# Mutational analysis of a minibinder against a Meloidogyne TDP-43 N-terminal domain protein

The target is a TAR DNA-binding protein 43 (TDP-43) N-terminal domain-containing protein from Meloidogyne, possibly represented here by a single domain.

Target sequence: MSEQRFVKVREDGEIVAVPLSPTGELSLHMLKIAFPRAYGLKYTDQIVPTRPNPSKYLVYFDGKEFFSDPIAGWNGIFEVMCTPPPPSPPRRPMSGILS

Starting minibinder, 91 residues: SEAEVIRRQREFLLGIVPDLLPTIERNAKQALEEFDGDYDRLYGRVKKYRSQVLRAKSPAELKRIFDKLNRVNVEADDVKAEDEAAMAALQ

A model of the two together, with the target as the first chain:
């Protein structure tokens, strides 16, 4: 049985396990399956409680397929960066014609 | 193709900017006055790097701009932490 590796990705407190590639890389495609508006990730340097707001580092995406591996690897919890959702539709139908 | 990679890298970097600018501005509004200069400098750097992203013509140039944006992100978090610690000390 092949062993599937995952990365923990958080949006607003909800954590989703996103599968890594067979070579241990995170693809933007797989991230978008879990978070359709995702474009990026960030992570904390460490979870040491010496500061209330530890510095967060951006994960690089090279424009191809995979995010660059973080220095400490894919262990821990990553924050997803998403584009804003589309505007809400009107509250009531103001247009009676749809072609 | 290299042109498509550049376009996707540019999109990635331009997605970061609307996250950073409002965050810095929001933090500055809540900040102790002694930190106003730090936030102004960081805000100006992000705007400068946004312009550089729009003009960049190679993947290597875009990577260097990413590193600069990442540095601003870290510095903004550091300034915020110092600001909050100073504010807590006043209470």
């Amino acid at each position: 049985m092949s062993e599937q590796r995952f990365v923990k990705v958080r949006e607003d407190g909800e954590i989703v396990a996103v599968p890594l590639s067979p070579t241990g890389e995170l693809s933007l495609h797989m991230l978008k399956i879990a978070f359709p508006r995702a474009y990026g990730l960030k992570y904390t340097d460490q979870i040491v409680p010496t500061r209330p707001n530890p510095s967060k580092y951006l994960v690089y995406f090279d424009g191809k397929e995979f995010f660059s591996d973080p220095i400490a690897g894919w262990n821990g919890i990553f924050e997803v960066m998403c584009t804003p959702p589309p505007p809400s539709p009107p509250r009531r139908p103001m247009s009676g014609i749809l072609s | 193709s290299e042109a498509e990679v550049i376009r996707r890298q540019r999109e990635f970097l331009l997605g970061i900017v609307p996250d950073l600018l409002p965050t810095i501005e929001r933090n500055a509004k809540q900040a102790l006055e002694e930190f106003d200069g730090d936030y102004d400098r960081l805000y100006g750097r992000v705007k400068k790097y946004r312009s550089q992203v729009l003009r960049a013509k190679s993947p290597a140039e875009l990577k260097r701009i990413f590193d600069k944006l990442n540095r601003v992100n870290v510095e903004a978090d550091d300034v915020k932490a110092e600001d909050e610690a100073a504010m807590a000390a006043l209470q």

The site consists mainly of target loop residues between Arg51 and Lys64, together with the strand residue Tyr39. Binder helix 1 lies against target Tyr39, Leu58 and Tyr60 through Lys64, while helix 3 follows the loop from Arg51 to Tyr60.

All structures and binding effects described here are computational predictions, with no experimental measurement behind them. Each variant is built from and compared with the baseline, the best design up to that point.

## Phe12Asp

Phe12Asp, in binder helix 1, is strongly disfavored by the calculation. The original phenyl ring rests against target Tyr39, Tyr60 and Phe61, whereas the variant cannot be placed reliably on the target. A short, charged side chain probably leaves this aromatic patch poorly covered and is costly to remove from water. Phe12 is retained.

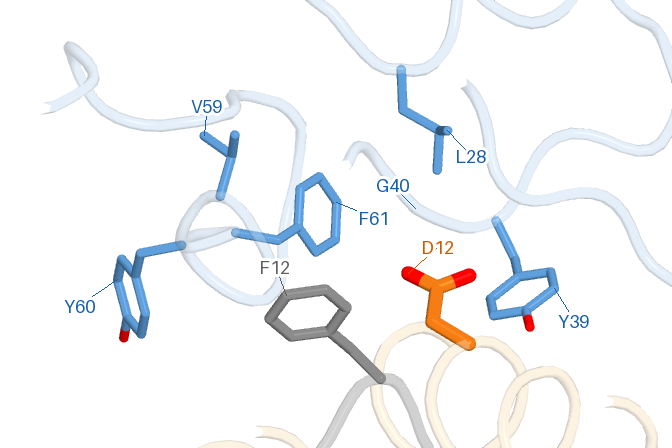
Phe12Asp, with the old side chain in gray, the new one in orange, and target residues including Tyr39, Tyr60 and Phe61 in blue. In every panel, a dashed line is a polar contact in that particular model; the text goes by what most predictions agree on, which may be fewer bonds.

## Phe12Trp

The Phe12Trp variant is predicted to bind far more weakly. Although tryptophan is aromatic, no dependable binding arrangement emerges to replace the phenylalanine contacts. Together with the aspartate result, this suggests that size and shape matter as well as hydrophobicity, and that the indole is too bulky. The starting design remains the baseline.

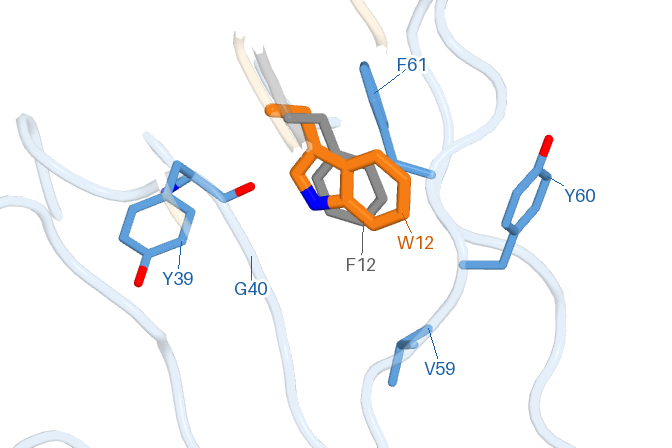
Phe12Trp beside target Tyr39, Gly40, Val59, Tyr60 and Phe61.

## Asp77Leu

With Asp77Leu in helix 3, the modelled interface deteriorates sharply. Binder Asp77 sits against target Ser55 and hydrogen-bonds to the backbone of Lys56; with leucine, the placement of the binder becomes uncertain. A branched hydrocarbon is plausibly a poor partner for the polar groups along this loop. The mutation is discarded.

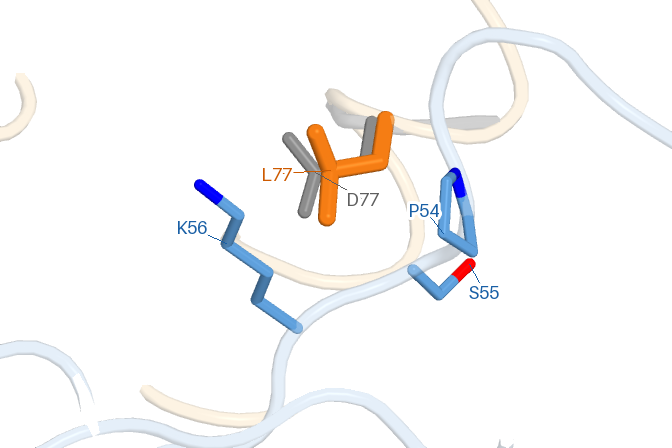
Asp77Leu, superimposed on the baseline complex, with target Pro54, Ser55 and Lys56.

## Val5Gln

Val5Gln, near the start of helix 1, is favored by the calculation. Glutamine preserves valine's contacts with target Gly63 and Lys64 and adds a hydrogen bond to the backbone of Asp62. The benefit probably comes from the longer side chain and its amide, which can engage main-chain groups as valine cannot. This variant becomes the baseline.

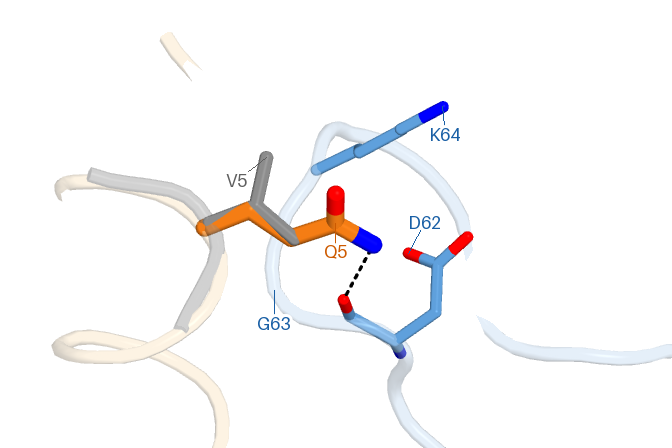
Val5Gln alongside target Asp62, Gly63 and Lys64.

## Ile16Met

Predicted binding is much weaker after Ile16Met in helix 1. Isoleucine contacts target Leu58, and methionine reaches both Leu58 and Met81. Elsewhere, binder Phe12 gains contact with target Gly40, while binder Asn70 no longer nestles against Leu58. The longer, flexible side chain may disturb the surrounding fit despite its added reach. Ile16 stays.

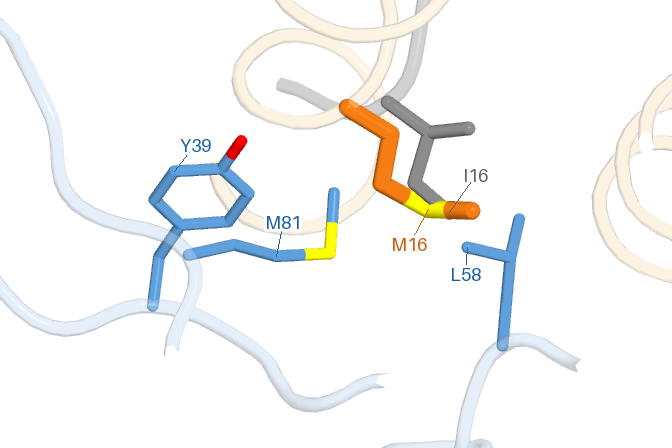
Ile16Met with target Tyr39, Leu58 and Met81.

## Gly15Asn

The modelled interface improves with Gly15Asn in helix 1. The backbone at this position still hydrogen-bonds to target Tyr39, and the new side chain now lies against that tyrosine. This added contact may explain the gain, which comes despite the loss of a salt bridge between binder Asp19 and target Lys42. The baseline now carries Val5Gln + Gly15Asn.

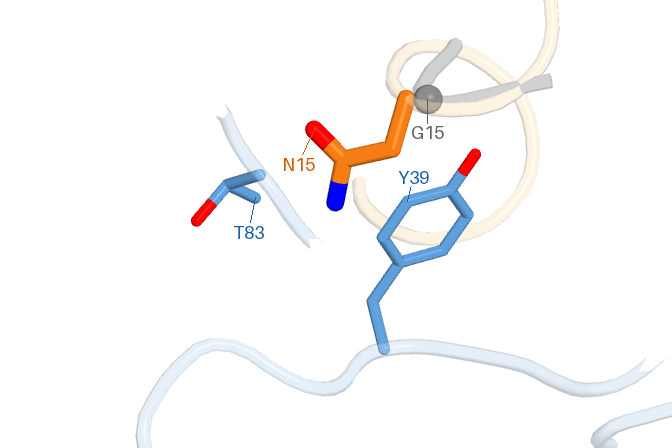
Gly15Asn near target Tyr39 and Thr83.

## Glu84Asn

Glu84Asn, late in helix 3, leaves predicted binding essentially unchanged. Binder Glu84 hydrogen-bonds to target Asn53 in the starting design but only grazes it in the current baseline, and asparagine makes no persistent contact. This edge of the interface appears to contribute little, and the mutation is not adopted.

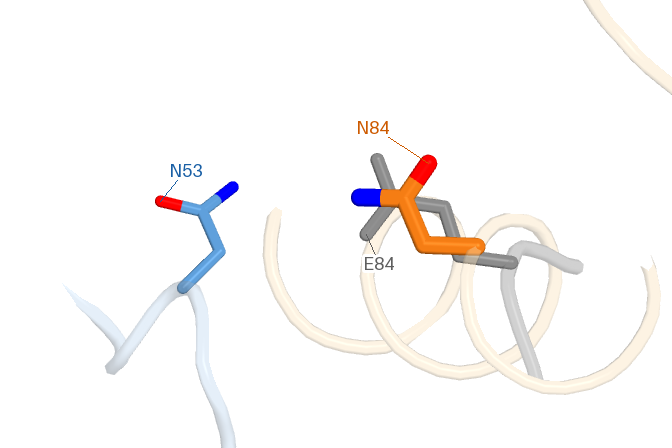
Glu84Asn and target Asn53.

## Arg8Gly

The calculation is indifferent to Arg8Gly in helix 1. Arginine contacts target Phe61 and Gly63 and hydrogen-bonds to the backbones of Gly63 and Lys64, whereas glycine merely brushes Gly63. The contacts do not explain why so much can be removed at so little cost. The baseline keeps Arg8.

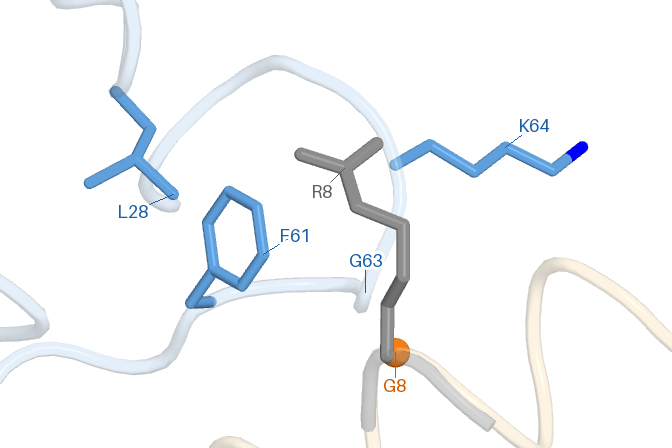
Arg8Gly with target Leu28, Phe61, Gly63 and Lys64.

## Leu20Ile

Leu20Ile in helix 1 is neither favored nor disfavored. Neither isomer engages the target consistently. Neighboring binder Asp19 recovers its salt bridge with target Lys42 and gains contact with Met81, but these bring no evident advantage. Leucine is kept.

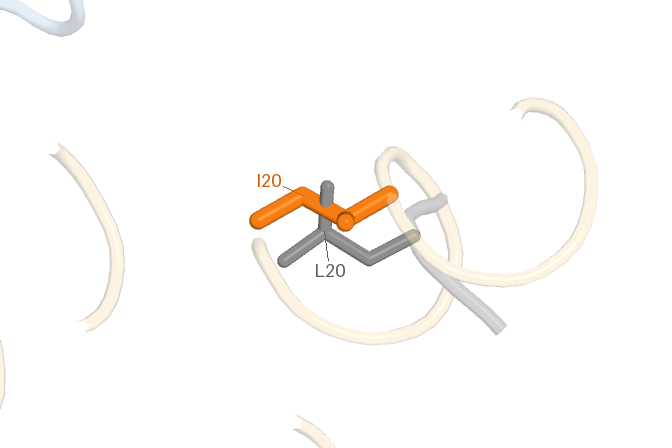
Leu20Ile, with no target residue near enough to be drawn.

## Asp36Tyr

The Asp36Tyr variant is predicted to bind about as well as the baseline. Position 36 lies in binder helix 2, away from the site, and neither residue has a stable partner on the target. That distance probably explains why such a different side chain is tolerated. The mutation is not carried forward.

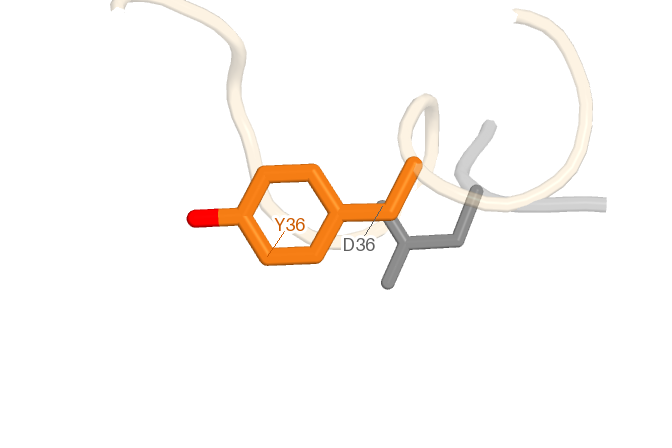
Asp36Tyr, with no target residue within drawing range.

## Asp77Glu

Asp77Glu has a neutral effect in the calculation. Glutamate stays against target Ser55 but loses the hydrogen bond to the Lys56 backbone. That bond therefore seems dispensable, and the large penalty for leucine more likely reflects its nonpolar character or shape. Asp77 remains in the baseline.

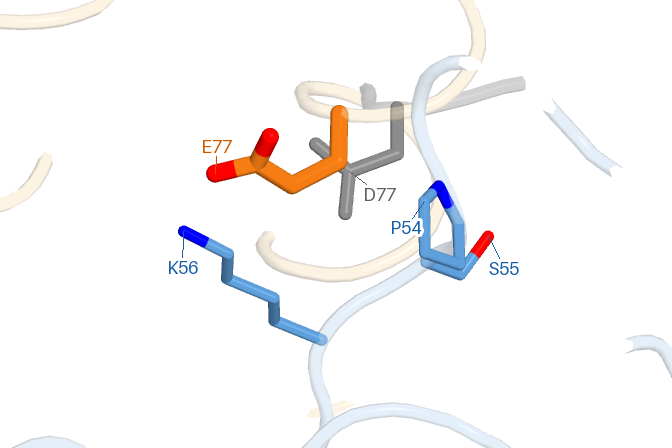
Asp77Glu beside target Pro54, Ser55 and Lys56.

## Asn15Arg

The calculation strongly disfavors Asn15Arg. Arginine still lies against target Tyr39 and extends to Thr83, but the hydrogen bond from the binder backbone to Tyr39 disappears. Both glycine and asparagine support that bond, so the long, charged side chain may be shifting the helix out of a useful alignment. Asn15 is retained.

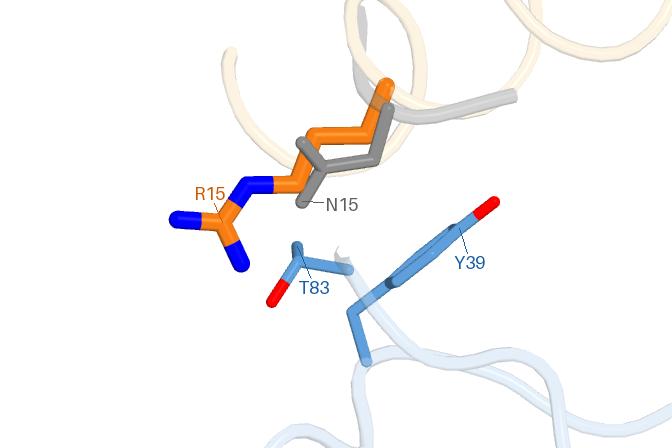
Asn15Arg near target Tyr39 and Thr83.

## Arg8Glu

Predicted binding holds steady under the charge reversal Arg8Glu. Glutamate keeps only the contact with target Gly63, giving up Phe61 and the backbone hydrogen bonds, while binder Ala81 comes against target Arg51. As with glycine, the result suggests that neither the charge nor the bonding of arginine is essential here. The baseline is unchanged.

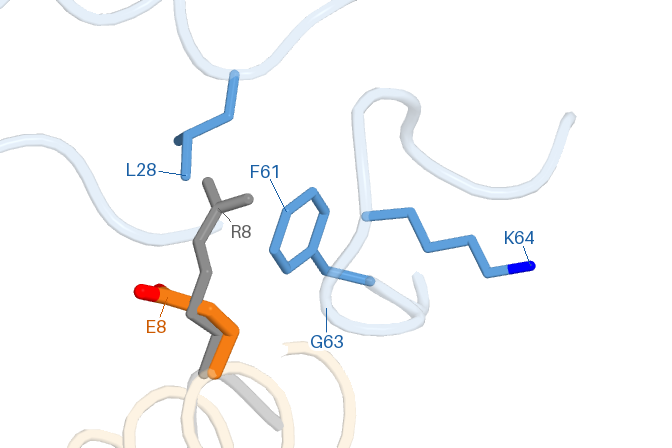
Arg8Glu with target Leu28, Phe61, Gly63 and Lys64.

## Ile16Tyr

With Ile16Tyr, the modelled interface deteriorates greatly. Tyrosine retains the contact with target Leu58 and adds Tyr39 and Met81, but binder Phe12 loses target Tyr60 and binder Phe66 loses target Val59. Like methionine, it reaches further while contacts elsewhere give way, which points to a need for a compact residue. The mutation is set aside.

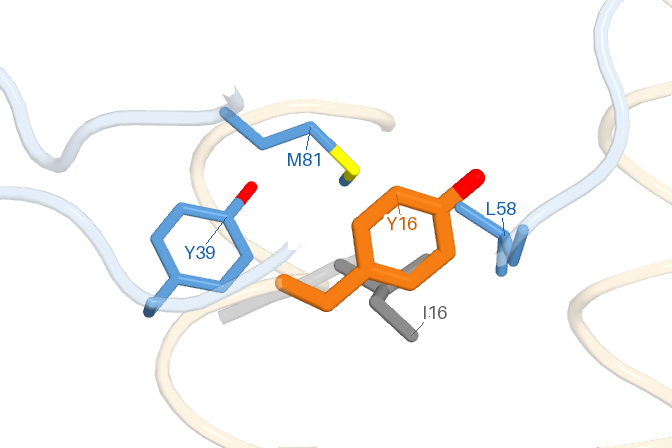
Ile16Tyr among target Tyr39, Leu58 and Met81.

## Asp19Asn

Asp19Asn in helix 1 makes no appreciable difference to predicted binding. In this baseline, aspartate has only glancing contact with target Tyr39, Lys42 and Met81, and asparagine skims Tyr39 and Met81 alone. The negative charge appears to matter little in this setting. Asp19 stays.

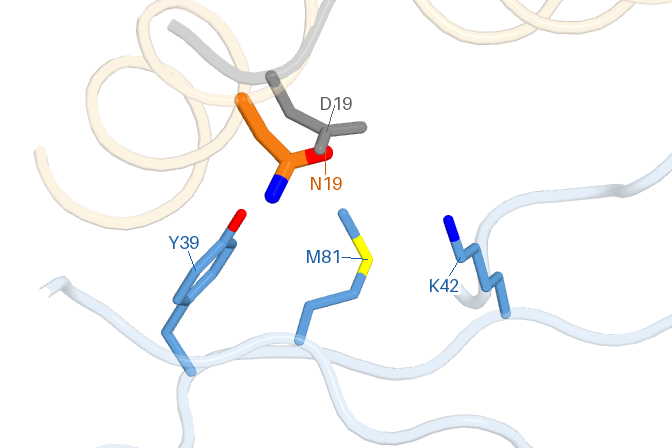
Asp19Asn with target Tyr39, Lys42 and Met81.

## Pro18Arg

The Pro18Arg variant is predicted to bind more tightly. Proline, in helix 1, has no lasting target contact, whereas arginine reaches target Pro84. Binder Asp19 also gains a hydrogen bond to target Tyr39, the backbone of binder Val74 bonds to target Ser55, and binder Ala81 meets target Arg51. Both the reach of arginine and the removal of a helical proline could contribute, and this variant does not separate them. The mutation is carried forward.

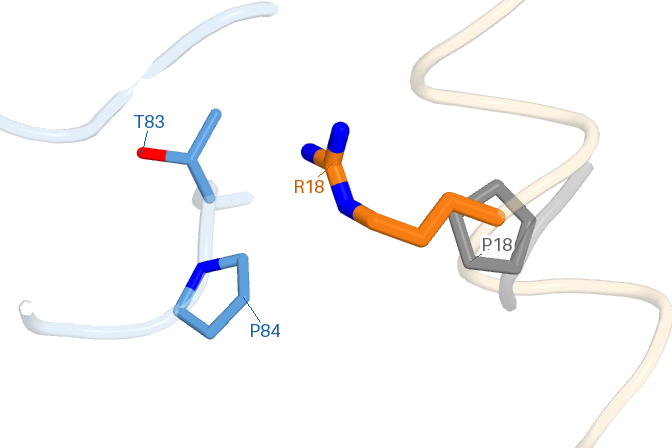
Pro18Arg beside target Thr83 and Pro84.

## Val5Gln + Gly15Asn + Pro18Arg

The best design overall is Val5Gln + Gly15Asn + Pro18Arg. Its interface is modelled with confidence, and it is predicted to bind far more tightly than the starting design.

Final sequence: SEAEQIRRQREFLLNIVRDLLPTIERNAKQALEEFDGDYDRLYGRVKKYRSQVLRAKSPAELKRIFDKLNRVNVEADDVKAEDEAAMAALQ

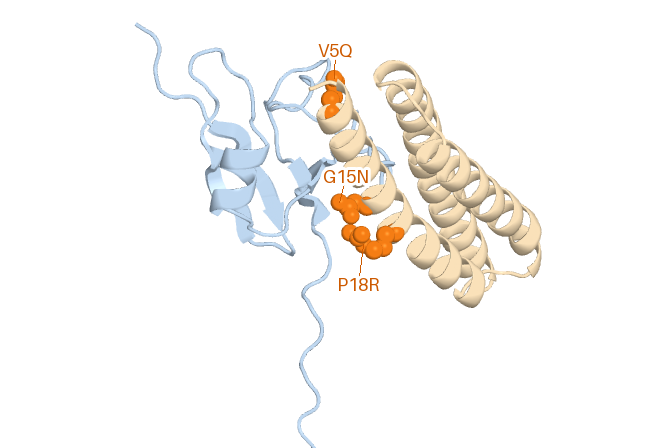
The whole complex, with the target in pale blue, the binder in pale orange, and the side chains of Val5Gln + Gly15Asn + Pro18Arg as orange spheres.

For this target, the predictions favor a closely fitted hydrophobic center: phenylalanine at binder position 12 against target Tyr39, Tyr60 and Phe61, and a compact isoleucine at 16 against Leu58. Along the target loop they favor an acidic residue at binder position 77, either aspartate or glutamate. Binder Gln9, Lys63, Phe66, Asn70, Asn73, Val74 and Asp78 also line the interface, although their preferences are untested.

The predicted gains lie around that center on helix 1: glutamine at 5 to bond with the target backbone, asparagine at 15 to cover Tyr39 while preserving the backbone hydrogen bond, and arginine at 18 to reach Pro84. Binder positions 8, 19, 20, 36 and 84 tolerate the mutations tried without benefit. The predictions argue against aspartate or tryptophan at 12, leucine at 77, arginine at 15, and methionine or tyrosine at 16, even where the new side chain touches more of the target.